The target is shikimate kinase from Thioalkalivibrio sulfidiphilus.

Target sequence: MTQTSNIILIGPMGAGKSTIGRQLAAALHLPFRDSDKEIEKRTGVDIPTIFEFEGEEGFRNRESAMLEELCTEQGIVLATGGGAVMRPQNRALLRDCGLVVYLKTSVKTQLRRTARDRNRPLLQTENPRARLEELMRIRDPLYREIAELTVDTDRDSIRKVVQEISRYYRMNNKDSIPQDDSNTEPQGDG

Starting minibinder sequence: DDDDDYDSDEDNRKELKEFLYQLGKEAGLTAAETFGYTPEEREERKKKYKEQFNSPDFKLFLQ

Modelled complex:
């Protein structure tokens, strides 16, 4: 039975990991997984509740455990949380899990794409742009550390991003199978 | 279609909540203050968390 590599989507908020992941999975006929959703399904509570009662460390422990579980699967498209790369063990795990795709998204774009859903009072008093720039100074190198493919989402539509990742995956996944018989096409006349 | 609209991406809402939690924590706020939960909403969330904490799936998750 043919082994099929996973695709791992990493990147910050506003990158479209869930929407791109679902469309990518459909285009490749692979199941889609979202680690944050799987955490919520397993715990029965939403992520803010986990943060409230277990703190950030508690959430990161559950995130690491979920990624270990999901990376035992093969042939999935996996969307990860923006902070998954903060732990070295997660970076090592994701690097070995499959094709890691960094959906690169500028701070300006992250803010624009989340404007409709933001809690405005907190964002008005805490200078979220400056904080997000600082966060990205830490996280961008970590995303780059494990990414095999980087795709800029600031300018490209979701459809164009999906097409780019799909093409890269099909080329590399087919090359991972010894398929030299692509040169064994019918030669009955020749 | 919503597939080409990054602004309606459900992942953005979840990721934004993590960012807001971190920002609120740096500002000295509780999670409830950060997310604006009423006292009734906080009690409901606390009750649900305690019920789930004792479930087999919840406990096995971190083994």
């Amino acid at each position: 039975m043919t082994q099929t590599s996973n695709i791992i989507l990493i990147g910050p908020m506003g990158a479209g990991k869930s929407t791109i992941g679902r469309q990518l999975a459909a285009a490749l006929h692979l199941p889609f997984r979202d680690s944050d959703k799987e955490i919520e399904k397993r715990t029965g509570v939403d992520i803010p509740t986990i943060f409230e009662f277990e703190g950030e460390e508690g959430f990161r422990n559950r995130e690491s455990a979920m990624l270990e579980e999901l990376c035992t699967e093969q042939g999935i498209v996996l969307a990860t949380g923006g902070g998954a790369v903060m732990r070295p063990q997660n970076r090592a795990l994701l690097r070995d899990c499959g094709l890691v795709v960094y959906l690169k998204t500028s701070v300006k774009t992250q803010l624009r794409r989340t404007a409709r859903d933001r809690n405005r009072p907190l964002l008005q008093t805490e200078n979220p742009r400056a904080r997000l720039e600082e966060l990205m100074r830490i996280r961008d190198p970590l995303y780059r550390e494990i990414a095999e493919l980087t795709v800029d989402t600031d300018r490209d539509s979701i459809r164009k991003v999906v097409q780019e990742i799909s093409r890269y995956y099909r080329m590399n996944n087919k090359d991972s199978i010894p398929q030299d018989d692509s040169n064994t096409e019918p030669q009955g006349d020749g | 279609d919503d597939d080409d609209d990054y602004d309606s991406d459900e992942d953005n809402r979840k990721e934004l909540k993590e960012f807001l939690y971190q920002l609120g924590k740096e500002a000295g706020l509780t999670a409830a203050e950060t997310f604006g939960y009423t006292p009734e909403e906080r009690e409901e969330r606390k009750k649900k968390y305690k019920e789930q904490f004792n479930s087999p799936d919840f406990k096995l998750f971190l083994q």

Every structure and outcome described here comes from computation, not from measurement.

When Glu10→Gln/Arg42→Asn/Lys48→Tyr is introduced, the predicted complex is about as tight as before. Binder Gln10 gives up the salt bridge to target Lys37, and binder Tyr48 rests against target Gly44 and Val45 without the lysine's backbone hydrogen bond. Binder position 42 has little contact either way. The lost polar links may be minor, or offset elsewhere. The starting design remains the running best.

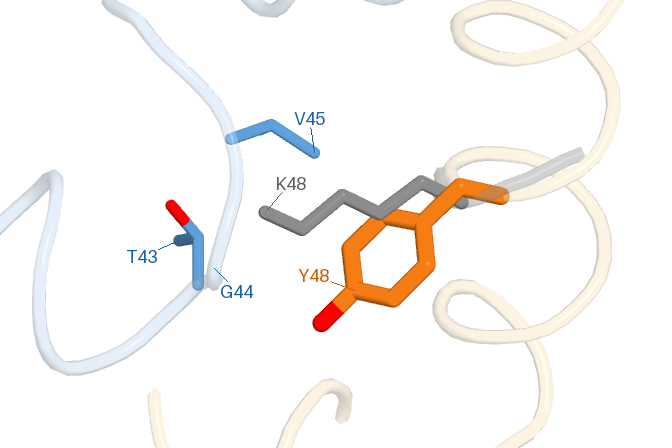
Lys48→Tyr beside target Thr43, Gly44 and Val45, with the old side chain in gray, the new one in orange and target residues in blue. Only one of the repeated predictions is pictured each time, with dashes for its possible hydrogen bonds; some don't hold up in repeat predictions, and the text doesn't count them.

For Asp11→Leu/Lys46→Trp/Lys48→Phe, the predicted binding call is weakened relative to the running best. Binder Leu11 stays near target Lys17 and Ser18 but cannot form the aspartate's salt bridge to that lysine. The new aromatic rings meet much the same target residues as the lysines they replace. The lost charge pair is a plausible cause, and the changes are dropped.

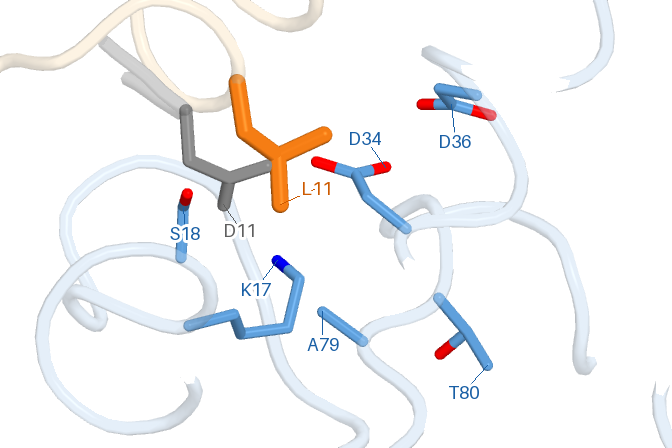
Asp11→Leu near target Lys17, Ser18, Asp34 and Asp36.

Checked in silico, Glu15→Asp/Leu16→Tyr looks like an upgrade. Binder Asp15, though shorter, keeps the salt bridge to target Lys17 and the hydrogen bond to the backbone of target Gly82. Binder Tyr16 lies against target Met13, Thr114 and Asp117, as the leucine does. A less flexible acid and a broader ring may fit better, but the contacts differ too little to say. This becomes the running best.

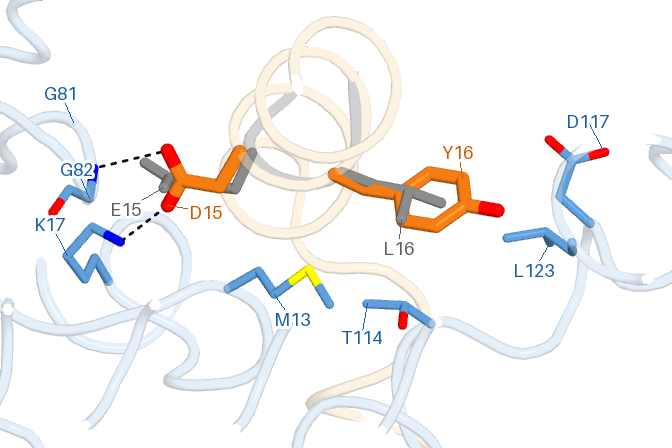
Glu15→Asp/Leu16→Tyr among target Met13, Lys17, Gly82, Thr114 and Asp117.

With Lys17→Tyr/Ala32→Ser/Phe61→Gly, the modelled complex is tighter. Binder Tyr17 keeps the contact with target Pro48, and binder Ser32 adds a hydrogen bond to target Glu52. Binder Gly61 surrenders the phenylalanine's broad contact around target Arg42, Arg62 and Met66, but its neighbours move in: binder Asp57 and Leu60 reach target Arg42, and binder Phe58 bonds through its backbone to target Arg62. Glycine's flexibility may permit this rearrangement, though no change is tested alone. All three are carried forward.

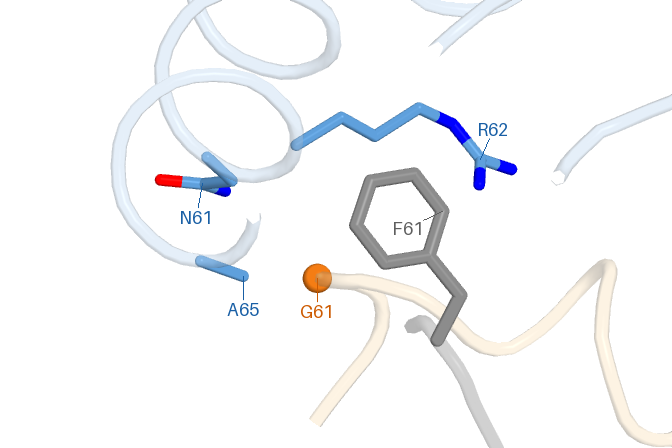
Phe61→Gly near target Asn61, Arg62 and Ala65, with the old binder overlaid on the new pose.

Glu18→Gln/Leu23→Phe weakens predicted binding relative to the running best. In binder helix 1, Glu18 forms salt bridges with target Arg60 and Arg139, whereas neutral Gln18 has only a hydrogen bond to the former. Binder Phe23 trades target Leu122 for Leu123. Removing an acid from between arginines is the likelier cost, although the larger ring may contribute. Neither change is kept.

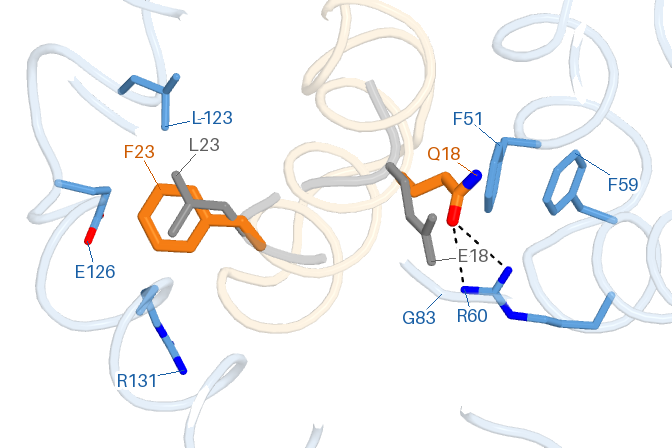
Glu18→Gln/Leu23→Phe with target Phe51, Arg60, Leu123, Glu126 and Arg131.

The computation rates Asp3→Tyr/Leu23→Tyr/Gly61→Thr a downgrade. Binder Tyr3 loses salt bridges to target Arg112 and Arg113, and binder Thr61 adds little. Binder Tyr23 gains a hydrogen bond to the backbone of target Asn127, but binder Phe19 and Leu20 lose touch with target Met13 and Arg120, respectively. The ring may be displacing its own helix. The running best stands.

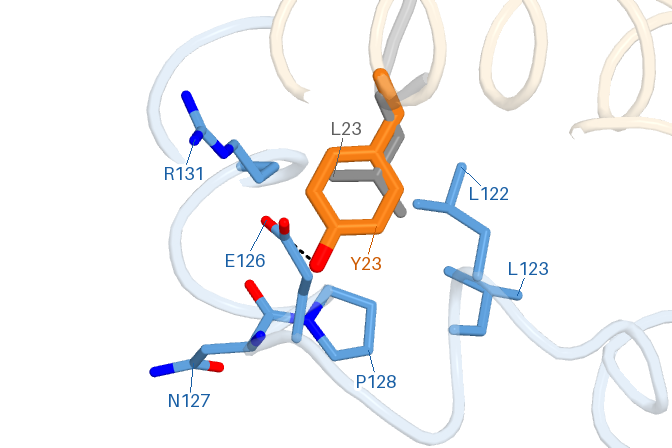
Leu23→Tyr beside target Leu122, Leu123, Glu126, Asn127 and Arg131.

Once Arg45→Trp/Tyr49→Asp is introduced, the predicted complex is far weaker. In binder helix 3, Arg45 pairs with target Asp46 and hydrogen-bonds to target Thr49; tryptophan touches this area but makes neither bond. Binder Tyr49 spans target Thr49, Phe53 and Glu54 and bonds to the glutamate, while aspartate reaches only the phenylalanine. The pair probably strips the helix of its main anchors, and is discarded.

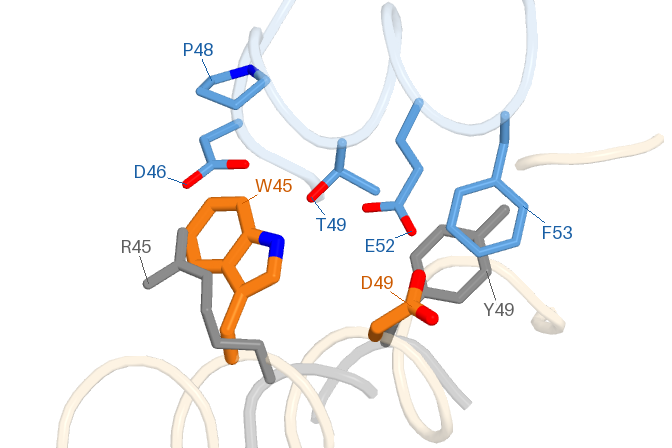
Arg45→Trp/Tyr49→Asp near target Asp46, Pro48, Thr49 and Phe53, with the old binder overlaid on the new pose.

For Tyr6→Phe/Asn12→Asp/Lys14→Gly, the predicted call is improved relative to the running best. Binder Asp12 forms a salt bridge with target Lys17 and hydrogen bonds along the target backbone from Gly14 to Lys17. This stretch is the kinase's phosphate-binding loop, so a carboxylate plausibly stands in for phosphate. Binder Phe6 loses a hydrogen bond to target Asp156 but meets target Ile20 as well as Ile158, and binder Gly14 removes a positive charge from beside target Lys37. The aspartate offers the clearest explanation, though it is not isolated. All three join the running best.

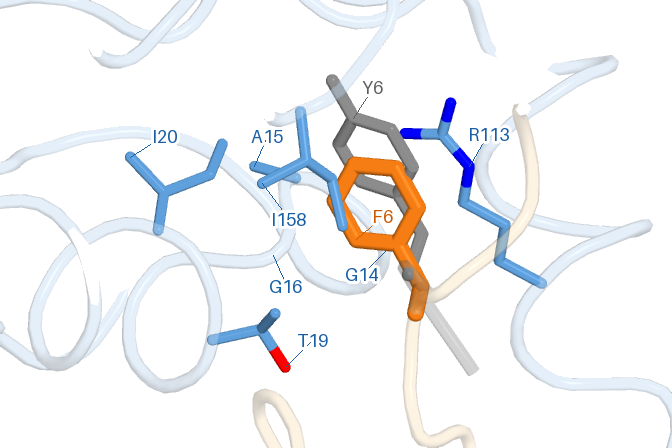
Tyr6→Phe against target Gly16, Ile20, Arg113 and Ile158.

In silico, Ala31→Pro/Lys59→Gln looks like a wash. Proline at binder position 31, in helix 2, touches target Glu52 just as alanine does, and binder residue 59 only grazes target Arg62 in either form. Both positions seem to tolerate these substitutions, but neither is adopted.

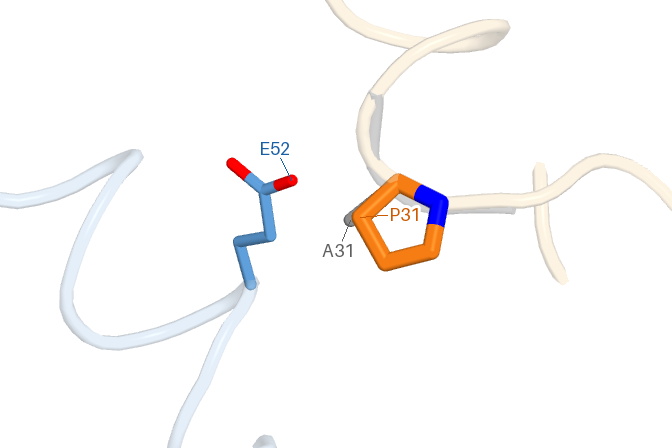
Ala31→Pro next to target Glu52.

With Tyr37→Phe/Gln52→Asn, the modelled complex is essentially no different. Binder Phe37, in a loop, sits more closely against target Pro48, and the shorter binder Asn52 still reaches target Gly44. These conservative changes at the rim appear to matter little, and the running best is retained.

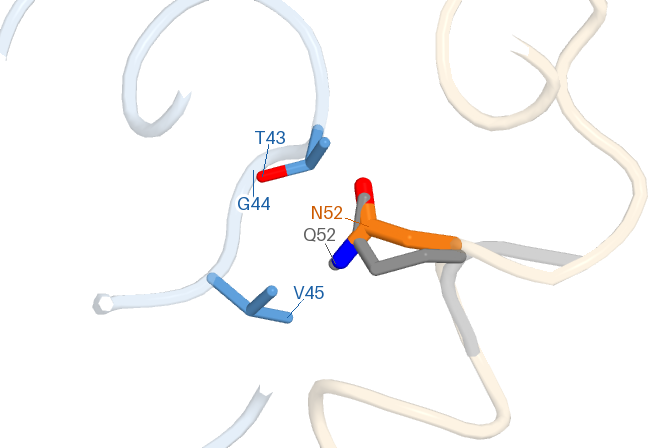
Gln52→Asn beside target Thr43, Gly44 and Val45.

Leu20→Tyr/Tyr21→Glu/Lys48→Glu leaves predicted binding greatly weakened relative to the running best. Binder Tyr21 lies across target Phe51 and Glu56; glutamate hardly reaches them and brings a negative charge toward an acidic residue. Binder Tyr20 keeps target Leu123 but loses Arg120, while binder position 48 is marginal before and after. The damage probably centres on helix 1, and the set is rejected.

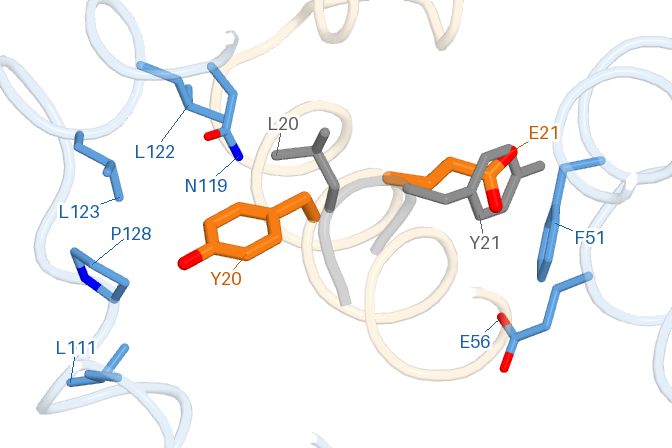
Leu20→Tyr/Tyr21→Glu with target Phe51, Glu56, Leu122 and Leu123.

Checked computationally, Leu23→Trp/Ala31→Arg/Phe58→Arg looks like a large downgrade. Binder Trp23 widens its contact and bonds to target Glu126, and binder Arg31 bonds to the backbone of target Glu52. However, binder Arg58 loses the phenylalanine's hold on target Thr43 and Arg62, putting a positive charge in an arginine-rich area. That loss may outweigh the gains, and this is also the third aromatic at binder position 23 to appear in a poorer design. Nothing is carried forward.

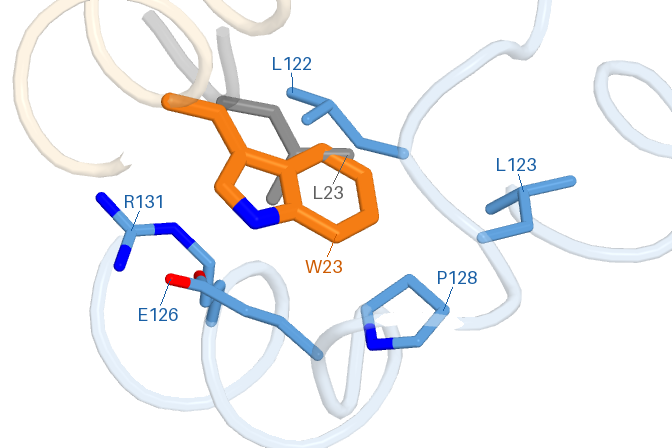
Leu23→Trp among target Leu122, Leu123, Glu126, Pro128 and Arg131.

When Asp12→Ala/Tyr49→Leu/Leu62→Trp is made, the complex is predicted to be much weaker. Binder Ala12 loses the whole network with target Gly14 through Lys17. Binder Leu49 keeps some nonpolar contact but cannot hydrogen-bond to target Glu54, and binder Trp62 lets go of target Arg62. The result fits an important role for the aspartate, though all three positions lose something. The running best is unchanged.

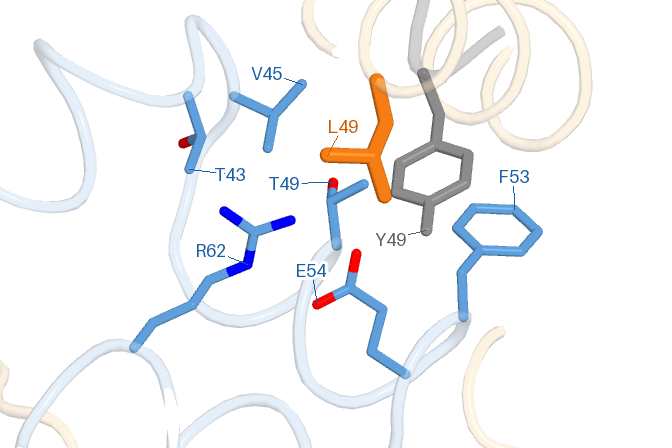
Tyr49→Leu near target Val45, Thr49, Phe53 and Glu54.

The predicted call on Asp11→Trp/Leu20→Gln/Ser32→Thr is weakened relative to the running best. Binder Asp11 now hydrogen-bonds to target Ser18 and Thr19, whereas tryptophan lies toward target Arg113 and Thr114 without those bonds. Binder Gln20 finds the backbone of target Pro121 and Leu123, binder Tyr16 shifts off target Met13, and binder Thr32 preserves the bond to target Glu52. As with leucine at binder position 11, a nonpolar group seems a poor substitute for the acid. The changes are set aside.

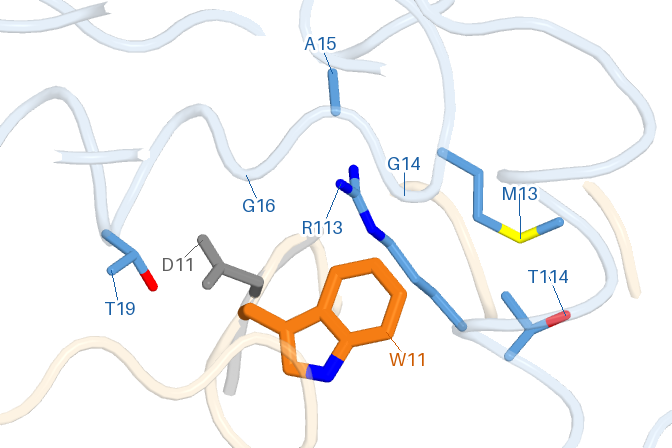
Asp11→Trp near target Gly14, Thr19, Arg113 and Thr114.

Tyr21→Glu/Leu60→Asp comes out of the calculation as a downgrade. Binder Glu21 touches target Phe51 but faces the like charge of target Glu56, and binder Gln22 loses its hydrogen bond to that glutamate. Binder Asp60 abandons the leucine's contacts with target Ala65 and Met66 and its backbone bond to target Arg62. Both sites appear to favor a largely nonpolar side chain, and neither acid is kept.

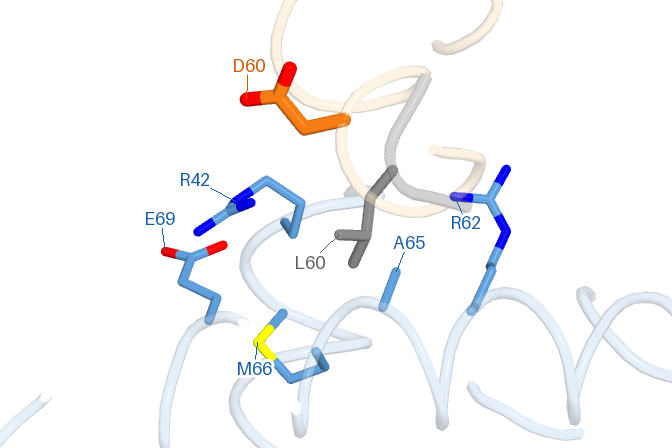
Leu60→Asp beside target Arg42, Arg62, Ala65 and Met66.

With Asp15→Tyr/Tyr21→Lys/Tyr49→Phe, the modelled complex is far weaker. Binder Tyr15 reaches target Leu135 and Arg139 but forfeits the salt bridge to target Lys17 and the bond to target Gly82. Binder Lys21 makes no salt bridge with target Glu56, despite its opposite charge. Binder Phe49 keeps the ring but lacks the hydroxyl that bonds to target Glu54. Added bulk seems unable to replace these polar links, and the running best stays.

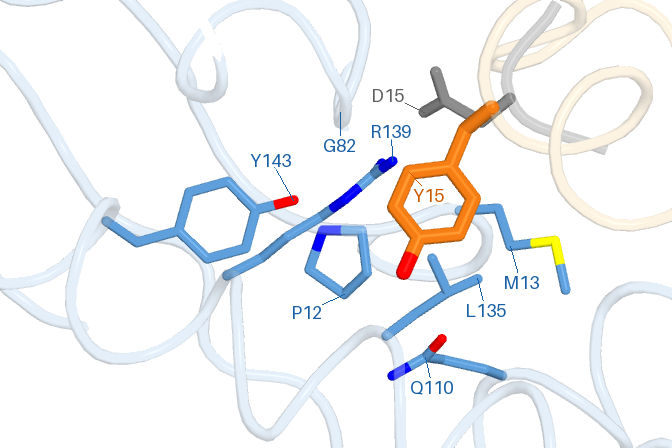
Asp15→Tyr among target Pro12, Met13, Gly82, Leu135 and Arg139.

Tyr21→Leu/Phe35→Trp is predicted to weaken binding relative to the running best. Binder Leu21 retains target Phe51 but not Glu56, suggesting that hydrophobicity alone does not replace the tyrosine's reach. Binder Trp35 gains a hydrogen bond to the backbone of target Pro48, while losing contact with target Phe51 and a backbone bond to target Arg120. Both changes reduce the aromatic cover around that target phenylalanine, and both are dropped.

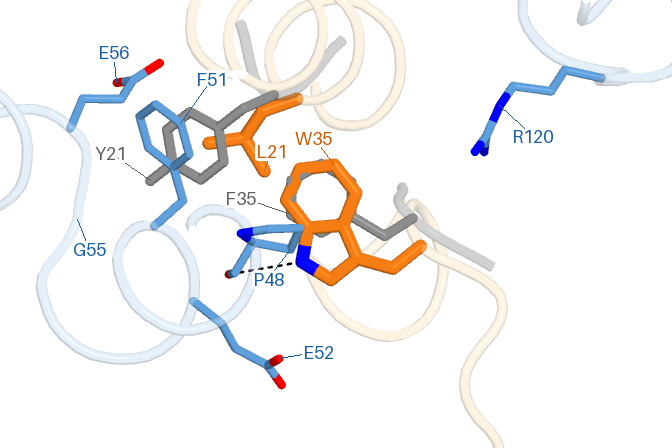
Phe35→Trp/Tyr21→Leu with target Pro48, Phe51, Glu56 and Arg120.

Checked in silico, Arg45→Leu/Lys46→Trp/Gln52→Thr looks like a downgrade. Binder Leu45 turns to target Phe53 and, like tryptophan at this position, loses the bonds to target Asp46 and Thr49. Binder Trp46 finds no partner beyond the same phenylalanine, and binder Thr52 slips off target Gly44. The missing arginine is a reasonable suspect, and the changes are not adopted.

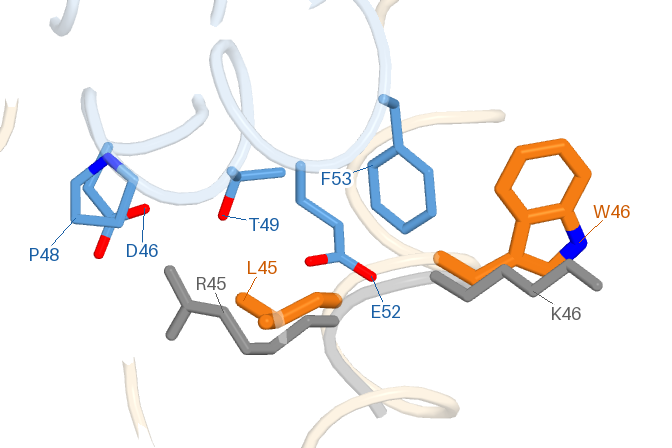
Arg45→Leu/Lys46→Trp near target Asp46, Thr49 and Phe53.

The best design overall carries Tyr6→Phe/Asn12→Asp/Lys14→Gly/Glu15→Asp/Leu16→Tyr/Lys17→Tyr/Ala32→Ser/Phe61→Gly. It is predicted to bind far better than the starting design, with a confidently modelled interface.

Its sequence: DDDDDFDSDEDDRGDYYEFLYQLGKEAGLTASETFGYTPEEREERKKKYKEQFNSPDFKLGLQ

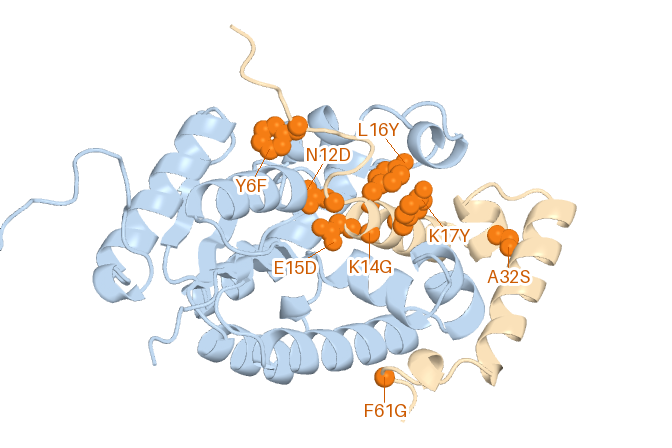
The whole final complex, with the target in pale blue, the binder in pale orange and side chains that differ from the start as orange spheres.

The predictions favor, above all, well-placed acids: binder Asp11, Asp12 and Asp15 around the target stretch from Gly14 to Thr19, and binder Glu18 between target Arg60 and Arg139. Around these they favor nonpolar cover, with binder Phe6 against target Ile20 and Ile158, binder Tyr16 and Phe19 against target Met13, and binder Tyr21 and Phe35 against target Phe51. Leucine is preferred at binder positions 20 and 23, facing target Leu123 and Leu122.

On the target surface from Asp46 to Glu54, the predictions favor side chains that can hydrogen-bond: binder Ser32 for target Glu52, binder Arg45 for target Asp46, and binder Tyr49, hydroxyl included, for target Glu54. Near target Arg42 and Arg62, they favor nonpolar binder Phe58 and Leu60, followed by a glycine. Conservative changes at binder positions 37, 52 and 59 appear neutral.

The things to avoid are neutralizing the key acids, putting aromatics at binder position 23, placing charges at binder positions 21, 58 or 60, and trading a salt bridge for bulk. Because every design combines changes, these preferences are inferences, best supported at binder positions 21, 23 and 49, where several different replacements all accompany weaker predicted binding.